# Side-chain swaps in a nanobody directed at a DUF424 family protein

The surface covered by the binder in this study consisted mostly of β-strands, bordered by loops and a little helix, and mixed aliphatic and aromatic side chains with polar and charged ones. It belonged to a DUF424 family protein from Candidatus Thermoplasmatota, and the binder was a nanobody (VHH) of 122 residues. Structures and binding outcomes alike were computed from a model of the interface, not measured.

Target sequence: MNQEGGDTVSQAKKICIKMYVVGNEIMVAACDAELVGKTLKDGDINFKVSKDFYYDIQGDMKMLEEHLQKATIANLVGERCVKCGVEMGLIMEENILIIDGVPHAQFALMI

Starting nanobody: QVQLQESGGGLVQPGGSLTLSCAASGYTFSIFAMGWFRQAPGKENEGVAAIITFEGRTTYADSVKGRFTISRDNAKDTVYLRMNSLKPEDTAIYYCASKTWESIPRGKYDYWGQGTQVTVSS

Computed backbone of the complex, before any changes:
Amino acid sequence: MNQEGGDTVSQAKKICIKMYVVGNEIMVAACDAELVGKTLKDGDINFKVSKDFYYDIQGDMKMLEEHLQKATIANLVGERCVKCGVEMGLIMEENILIIDGVPHAQFALMI
Amino acid sequence: QVQLQESGGGLVQPGGSLTLSCAASGYTFSIFAMGWFRQAPGKENEGVAAIITFEGRTTYADSVKGRFTISRDNAKDTVYLRMNSLKPEDTAIYYCASKTWESIPRGKYDYWGQGTQVTVSS
Repeated sequence: MNQEGGDTVSQAKKICIKMYVVGNEIMVAACDAELVGKTLKDGDINFKVSKDFYYDIQGDMKMLEEHLQKATIANLVGERCVKCGVEMGLIMEENILIIDGVPHAQFALMI
Repeated sequence: QVQLQESGGGLVQPGGSLTLSCAASGYTFSIFAMGWFRQAPGKENEGVAAIITFEGRTTYADSVKGRFTISRDNAKDTVYLRMNSLKPEDTAIYYCASKTWESIPRGKYDYWGQGTQVTVSS
């Protein structure tokens, strides 16, 4: 049984996910849903959170966890997505870059 | 969003050595891989070496394997191509290129430097 009330609201489709199968790799690109299509600017940096790259589906945090459990490489943008990676032990905090106030991180599993 | 600047080209004698550098700037977290390509007069552009920047896996063209080494300095967002045992056939304009995460499904390098000339002659 899922937790009631607040968990249901907080887990409503707040992230975007796209999964790619490239050879033997499972690549997951995910971002906080409100970031899709935005350009993050920090000094000379212009990072577009591209819908084509990050969005195939919109889902909740449980869906993100399920995708990341399968991923061999991943690119994560946003506080929710990056926090998920950290809590799963996939992202080391020293490897998080903050761009325009938004965390961004990547991981790859060694074979 | 990514700018690449090569340096280190020049004139060198056969059997000599040269190290090329490529400094990346801008949003370098978008970079998945960086590589070196070369174009000799009258020839098509060919891949020389590549490195997956965040994990370090490398690949080489057969013609340079054992003579050239690609490496990356993560702190400087710079890749290097150490070229040893240079031959006249290595004479070319050498280009640095980067493949972003978004490029992976398209299979192409998106950002290119302006090139640096390497000439191997007596």

Residues were numbered sequentially along each chain, without an antibody numbering scheme. All swaps lay in the nanobody's three complementarity-determining regions (CDRs), and each mutant was compared with the best design so far, termed the reference.

## 1. Glu102→Met

This swap replaced an acidic CDR3 side chain with a flexible hydrophobic one. The starting design could not be placed reliably on the target, so the partners of Glu102 were unknown. By prediction, Glu102→Met likely disfavored complex formation, and it was dropped. The mutant also lacked a dependable pose, leaving no contacts to explain the result.

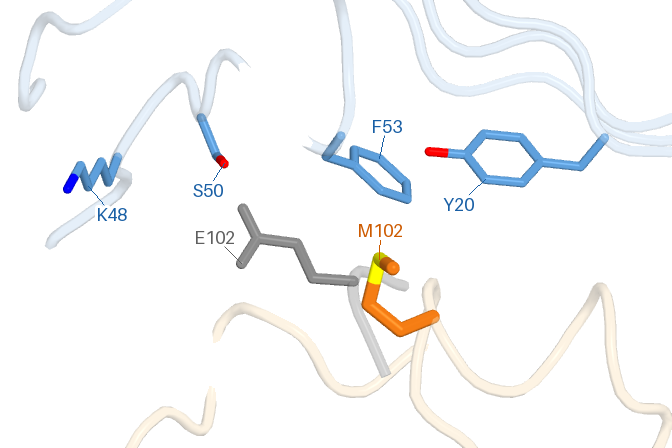
Glu102→Met near target Tyr20, Lys48, Ser50 and Phe53, with the old side chain in gray, the new one in orange and target residues in blue. The close-ups each come from a single predicted structure, whose polar contacts are dashed; the text follows the consensus of the predictions, so the two can differ.

## 2. Tyr27→Glu + Phe29→Tyr + Ile104→Val

CDR1 received a carboxylate and a ring hydroxyl, while a CDR3 side chain was shortened. None of the old residues had assignable contacts. Predicted binding by this mutant surpassed that of the starting design, and it became the reference.

A pose now emerged in which Tyr29 lay against target Ile45 and Phe47, Val104 met target Met27, and Glu27 grazed target Asn46. Hydrophobic packing from both loops plausibly helped, although no single swap could be credited.

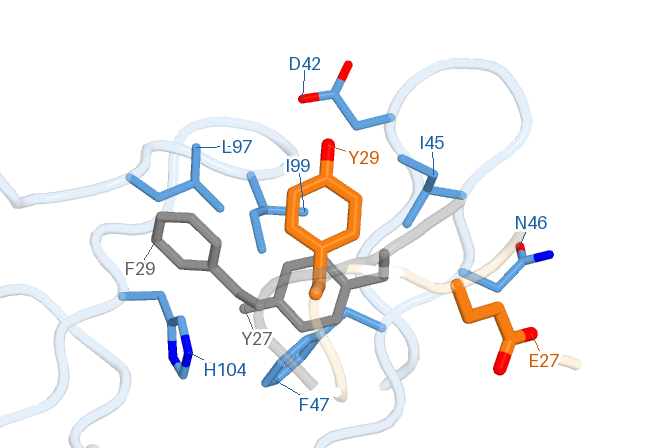
Phe29→Tyr and Tyr27→Glu with target Asp42, Ile45, Asn46 and Phe47.

## 3. Phe32→Ile + Thr59→Glu

Phe32 in CDR1 had rested on target Ile73, and Thr59 in CDR2 had just reached target Ile111. Scoring the pair suggested poorer predicted binding, so the reference stood. The mutant had no trustworthy placement. Either the loss of a ring over a hydrophobic strand residue or the added charge could have been responsible.

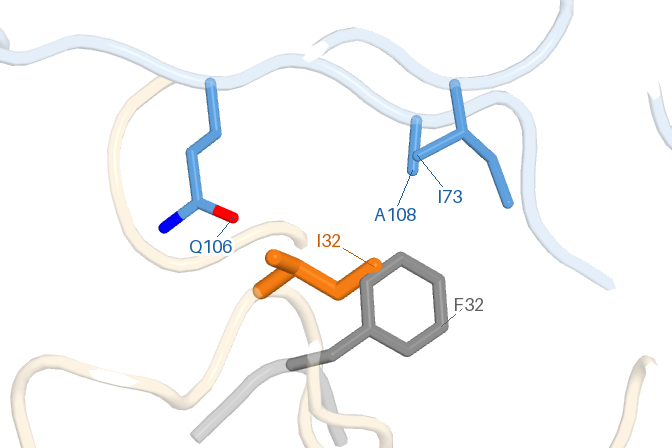
Phe32→Ile beside target Ile73, Gln106 and Ala108.

## 4. Tyr29→Thr + Val104→Phe

These swaps shrank the residue covering target Ile45 and Phe47 and enlarged the one touching target Met27. On this binder, they were predicted to give looser binding, and neither was kept. No pose was resolved. Threonine may have covered too little surface, or phenylalanine may have crowded a site that suited valine.

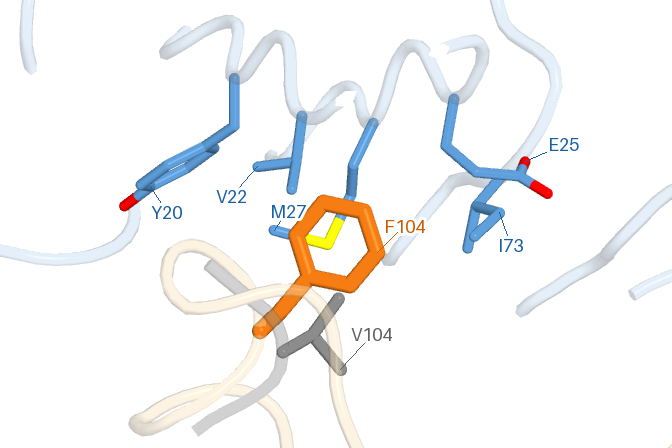
Val104→Phe among target Tyr20, Val22, Glu25, Met27 and Ile73.

## 5. Tyr29→Phe + Arg57→Tyr + Trp101→Ile

Tyr29 had contacted target Ile45 and Phe47. Arg57 in CDR2 had hydrogen-bonded to the target backbone at Ala108 and Leu109 while lying against target Leu109 and Ile111. Trp101 in CDR3 had spanned target Met27, Phe53, Ala74, Asn75 and Gln106.

With these swaps, the binder was predicted to hold the target far less firmly, and they were discarded. The pose became uncertain. Removing the broad indole ring was a plausible cause, but the arginine's hydrogen-bond donors disappeared at the same time.

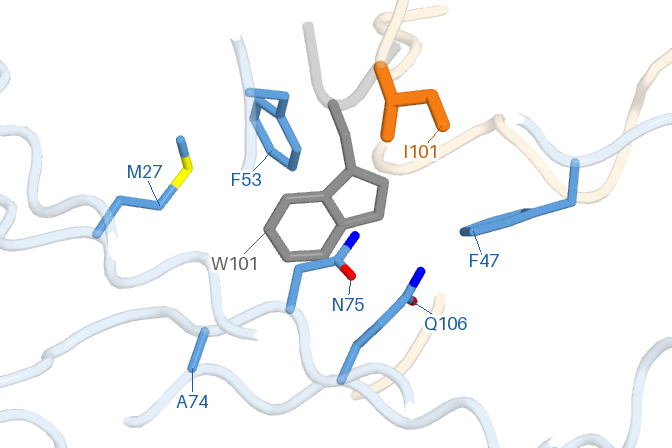
Trp101→Ile, laid onto the earlier design's pose, with target Met27, Phe47, Phe53, Ala74, Asn75 and Gln106.

## 6. Trp101→Leu

Here the tryptophan covering target Met27, Phe53, Ala74, Asn75 and Gln106 was replaced alone. Our model suggested that Trp101→Leu greatly hindered recognition of the target, and tryptophan was retained. No reliable complex was obtained. Hydrophobicity alone seemed insufficient here, probably because leucine could not reach across the target's strands and helix as a large, flat ring did.

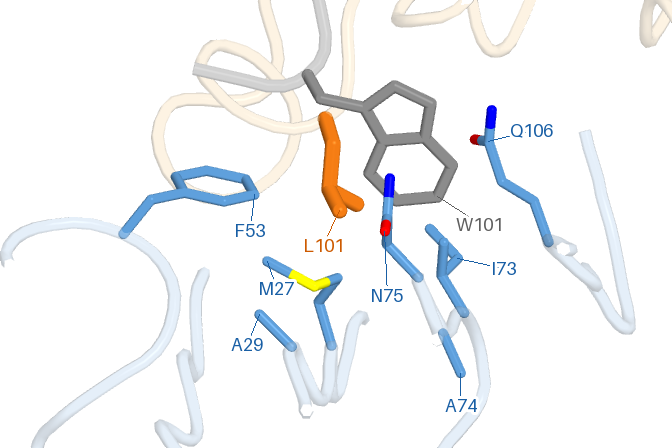
Trp101→Leu with target Met27, Phe53, Ile73, Asn75 and Gln106.

## 7. Tyr29→Lys

The CDR1 ring lying on target Ile45 and Phe47 gave way to a long, positively charged side chain. According to the calculation, Tyr29→Lys likely favored complex formation, and the mutant became the reference.

Lys29 lay along target Ile45 and Leu97, and binder Glu102 gained a hydrogen bond to target Ser50. The lysine's methylene groups may have supplied enough nonpolar contact to stand in for the ring, with the distant hydrogen bond perhaps contributing to the gain.

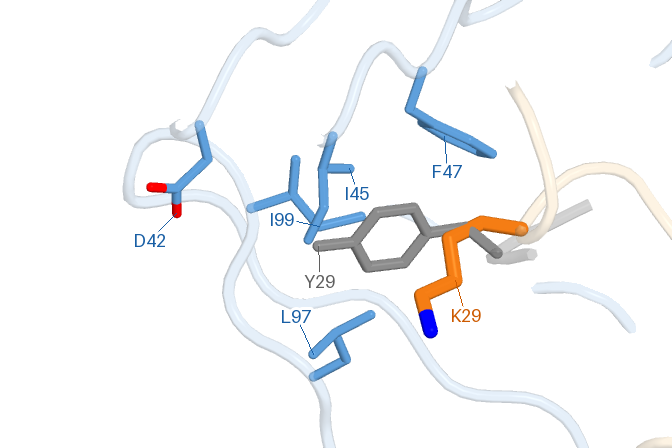
Tyr29→Lys near target Asp42, Ile45, Phe47, Leu97 and Ile99.

## 8. Lys29→Tyr + Arg106→Glu

Tyrosine replaced the lysine touching target Ile45 and Leu97, and the charge was reversed at a CDR3 position with no persistent target partner. Computed binding by this mutant surpassed that of the reference, and both swaps were carried forward.

Tyr29 now covered target Ile45, Phe47, Leu97 and Ile99, and binder Pro105 gained contact with target Val22. Only Glu106 distinguished this design from mutant 2, which implicated it in the net improvement. It made no lasting contact itself, so it may have acted through overall charge or loop conformation.

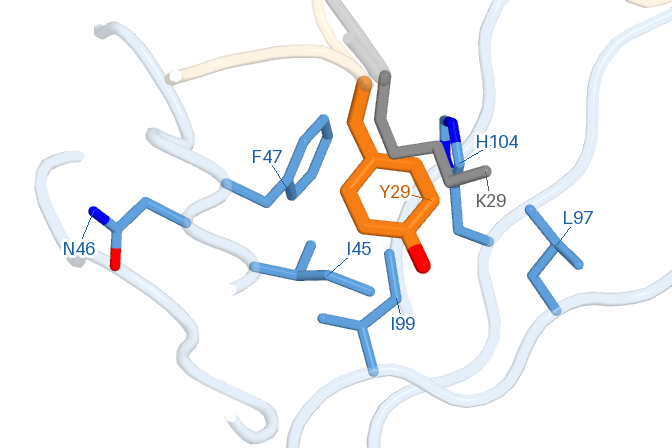
Lys29→Tyr with target Ile45, Phe47, Leu97 and Ile99.

## 9. Glu102→Val

Glu102 had hydrogen-bonded to Ser50 in a target loop and leaned on the target's helical Phe53. Scoring Glu102→Val suggested much poorer predicted binding, and glutamate stayed. The mutant could not be positioned with confidence. Neither valine nor the earlier methionine offered a carboxylate, consistent with a need for a good hydrogen-bond acceptor here.

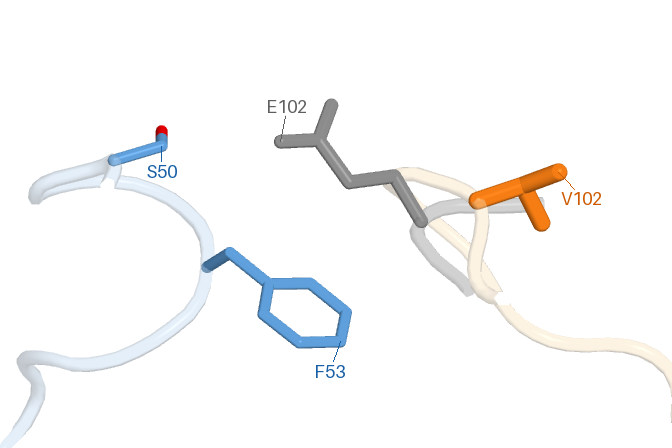
Glu102→Val beside target Ser50 and Phe53.

## 10. Gly26→Leu

Gly26 in CDR1 had only brushed target Asn46. On this binder, Gly26→Leu was predicted to give tighter binding, and the mutant became the reference.

Leu26 made glancing contacts with target Asp44, Ile45 and Asn46, too light to explain the gain fully. Replacing a flexible glycine may also have steadied the loop.

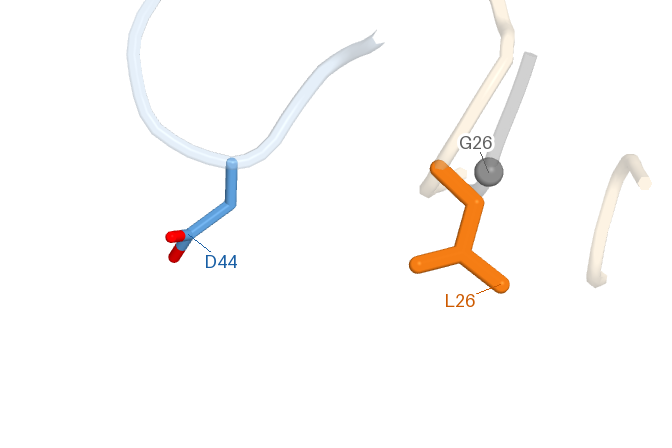
Gly26→Leu next to target Asp44.

## 11. Leu26→Gly + Thr28→Phe + Trp101→Phe

In CDR1, Leu26 had skimmed target Asp44 to Asn46, and Thr28 had grazed target Ile45. Trp101 had covered target Met27, Phe53, Ile73, Ala74, Asn75 and Gln106. With these swaps, the modelled binder held the target far less firmly, and the reference was unchanged. No clear pose remained. The smaller ring at position 101 was a reasonable suspect, given mutant 6, but the CDR1 swaps could have contributed.

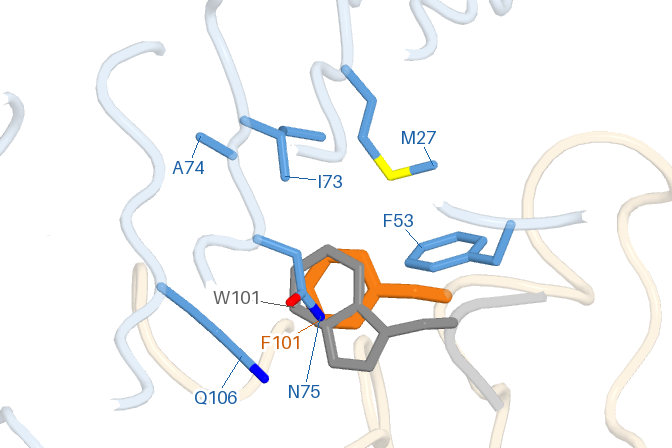
Trp101→Phe with target Met27, Phe53, Ile73, Ala74, Asn75 and Gln106.

## 12. Glu27→Leu + Tyr29→Met

Glu27 had lain against target Asn46 and formed a salt bridge with target Lys48. Tyr29 had hydrogen-bonded to target Asp42 while covering target Ile45, Phe47, Leu97 and Ile99. Our model suggested that the pair strongly hindered recognition, and it was rejected.

Leu27 found no stable partner, Met29 touched target Leu97, Ile99 and His104, and binder Glu102 lost its bond to target Ser50. Nonpolar contact apparently did not compensate for the missing polar interactions.

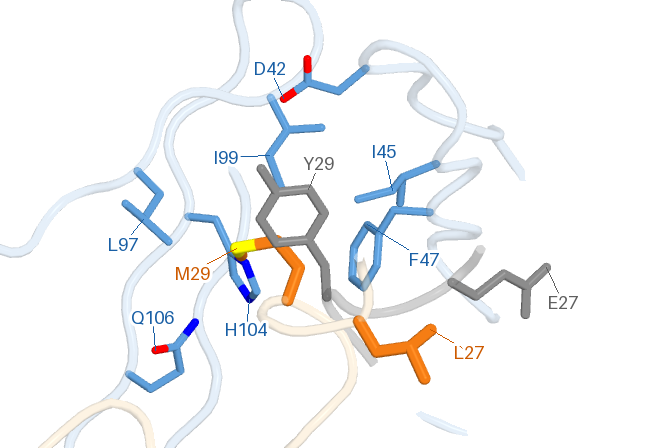
Tyr29→Met and Glu27→Leu with target Asp42, Ile45, Phe47, Leu97, Ile99 and His104.

## 13. Leu26→Gly + Glu27→Tyr + Ser103→Gly

Leu26 had lightly touched target Asp44 to Asn46, Glu27 had paired with target Lys48, and Ser103 in CDR3 had no regular partner. By prediction, the combination likely disfavored complex formation by a wide margin, and it was not adopted.

Tyr27 hydrogen-bonded to the backbone of target Lys48, while neither glycine held a contact. The pose shifted: binder Phe54 left target Phe107 and Ala108 and made a backbone hydrogen bond to target Asn95, and binder Glu102 released target Ser50. The lost charge pair or greater loop flexibility may have allowed this movement.

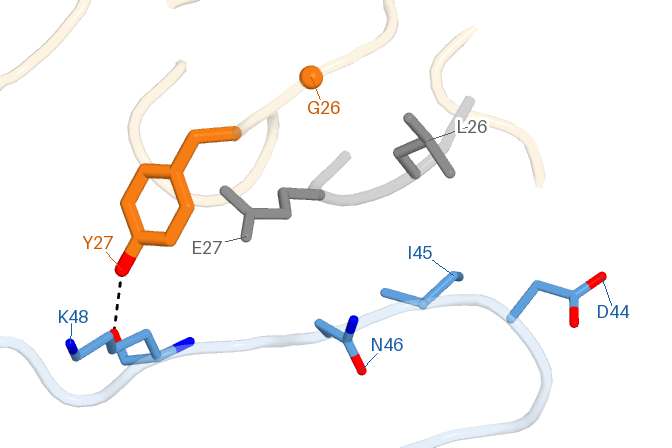
Glu27→Tyr and Leu26→Gly near target Asp44, Ile45, Asn46 and Lys48.

## 14. Glu55→Met

Glu55 in CDR2 had made only marginal contact with target Ala108. Predicted binding by the Glu55→Met mutant trailed far behind that of the reference, which was kept.

Met55 settled against target Ala108, but the salt bridge between binder Glu27 and target Lys48 disappeared. Better local packing thus seemed to carry a cost elsewhere, although the contacts did not reveal how the sites were coupled.

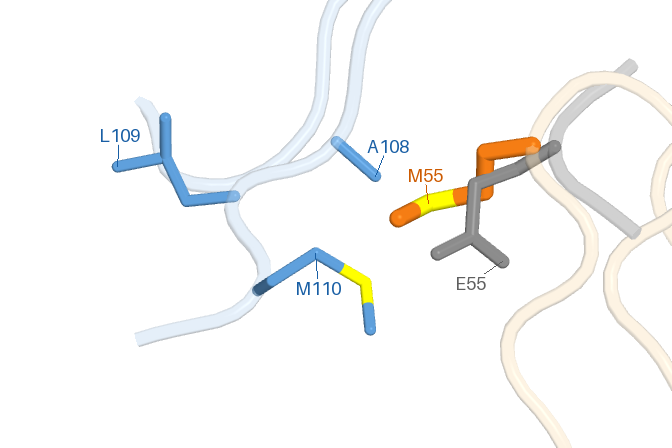
Glu55→Met beside target Ala108, Leu109 and Met110.

## 15. Tyr29→Glu + Arg57→Ala + Pro105→Leu

Tyr29 had engaged target Asp42 and the adjoining hydrophobic patch, and Arg57 had skimmed target Leu109 to Ile111. Pro105 in CDR3 had sat on target Tyr20, Val22 and Met27. Scoring these swaps suggested much poorer predicted binding, and none was retained.

The placement of the mutant was unreliable. Repulsion between Glu29 and target Asp42 was one possible cause, alongside loss of the arginine or the rigid proline.

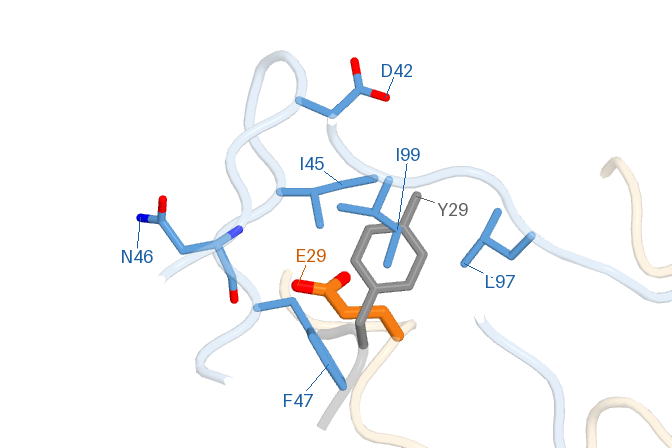
Tyr29→Glu with target Asp42, Ile45, Phe47, Leu97 and Ile99.

## 16. Phe54→Leu + Trp101→Phe + Pro105→Leu

Phe54 in CDR2 had lain along target Gln106, Phe107 and Ala108. Trp101 had covered the patch around target Phe53 and Ala74, and Pro105 had met target Tyr20, Val22 and Met27. On this binder, the swaps were predicted to give far looser binding and were set aside.

In a shifted pose, Leu54 moved to target Leu97 and His104 to Gln106, Phe101 no longer reached target Ala74, and Leu105 added target Glu25. Binder Thr53 and Arg57 gained hydrogen bonds, but CDR1 lost its polar links to target Asp42 and Lys48. The new contacts apparently could not offset those lost.

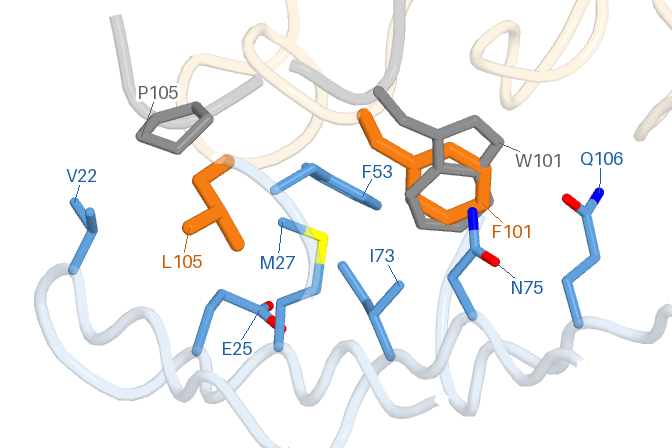
Trp101→Phe and Pro105→Leu with target Val22, Glu25, Met27, Phe53 and Ile73.

## 17. Leu26→Tyr + Pro105→Ile

Leu26 had brushed target Asp44 to Asn46, while Pro105 had rested on target Tyr20, Val22 and Met27. With both swaps, the binder was expected to hold the target much less firmly, and the reference stood. No credible pose was found. Proline may have fixed the shape of CDR3, although it was never swapped alone.

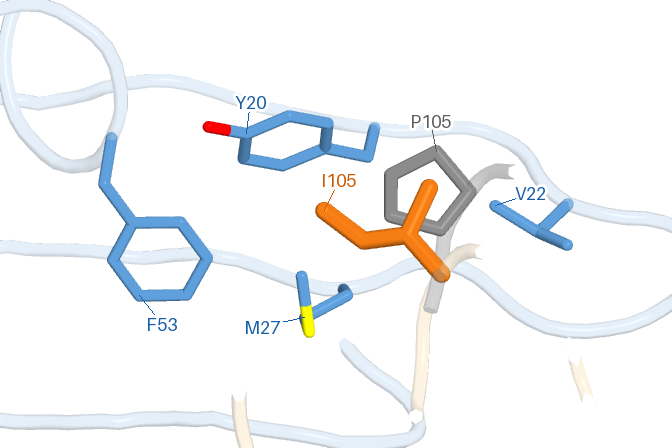
Pro105→Ile near target Tyr20, Val22, Met27 and Phe53.

## 18. Phe54→Leu

This swap alone removed the ring lying along target Gln106, Phe107 and Ala108. Our model suggested that Phe54→Leu severely hindered recognition, and phenylalanine was retained.

Leu54 reached only target Gln106. Binder Tyr29 and Trp101 gained hydrogen bonds to that glutamine, but the CDR1 links to target Asp42 and Lys48 were lost. The ring probably helped to align the whole binder by covering this strand.

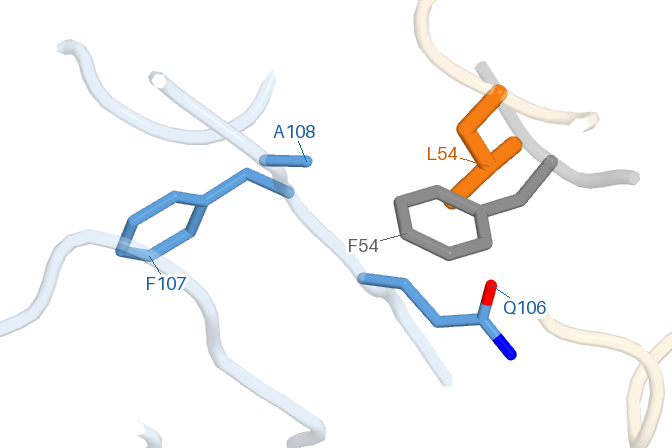
Phe54→Leu with target Gln106, Phe107 and Ala108.

## The final design and the preferences of the target

The best design was mutant 10, whose predicted binding far exceeded that of the start and whose interface was modelled with confidence. It carried Gly26→Leu + Tyr27→Glu + Phe29→Tyr + Ile104→Val + Arg106→Glu.

Final nanobody: QVQLQESGGGLVQPGGSLTLSCAASLETYSIFAMGWFRQAPGKENEGVAAIITFEGRTTYADSVKGRFTISRDNAKDTVYLRMNSLKPEDTAIYYCASKTWESVPEGKYDYWGQGTQVTVSS

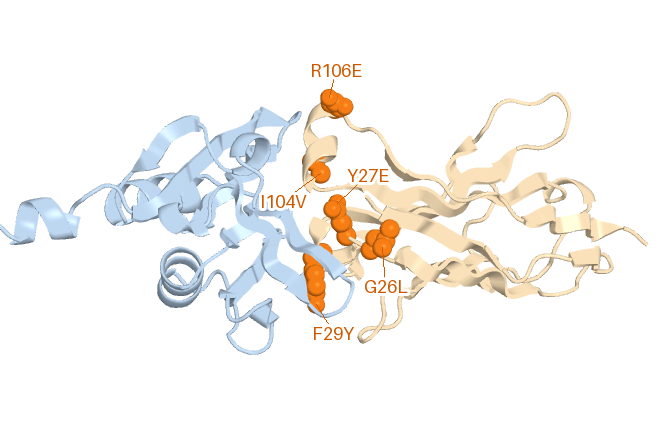
The final complex, with the target in pale blue, the binder in pale orange and side chains that differ from the start as orange spheres.

The predictions favored broad aromatic packing supported by specific polar contacts. Single swaps gave the clearest support for three binder residues: Trp101 across the patch around target Met27 and Phe53, Phe54 along target Gln106 to Ala108, and Glu102 as an acceptor for target Ser50. In CDR1, the favored arrangement placed an acid at position 27 opposite target Lys48 and a tyrosine at position 29 between target Asp42 and the neighboring hydrophobic residues, although lysine also served at 29. Compact Val104 and Pro105 suited the target strands around Met27, on evidence from combined swaps only. Leu26 and Glu106 appeared to help despite little or no direct contact.

The predictions argued against leucine in place of the rings at binder positions 54 and 101, against hydrophobic replacements for Glu55 or Glu102, and against adding local contacts at the expense of the polar links to target Asp42, Lys48 and Ser50.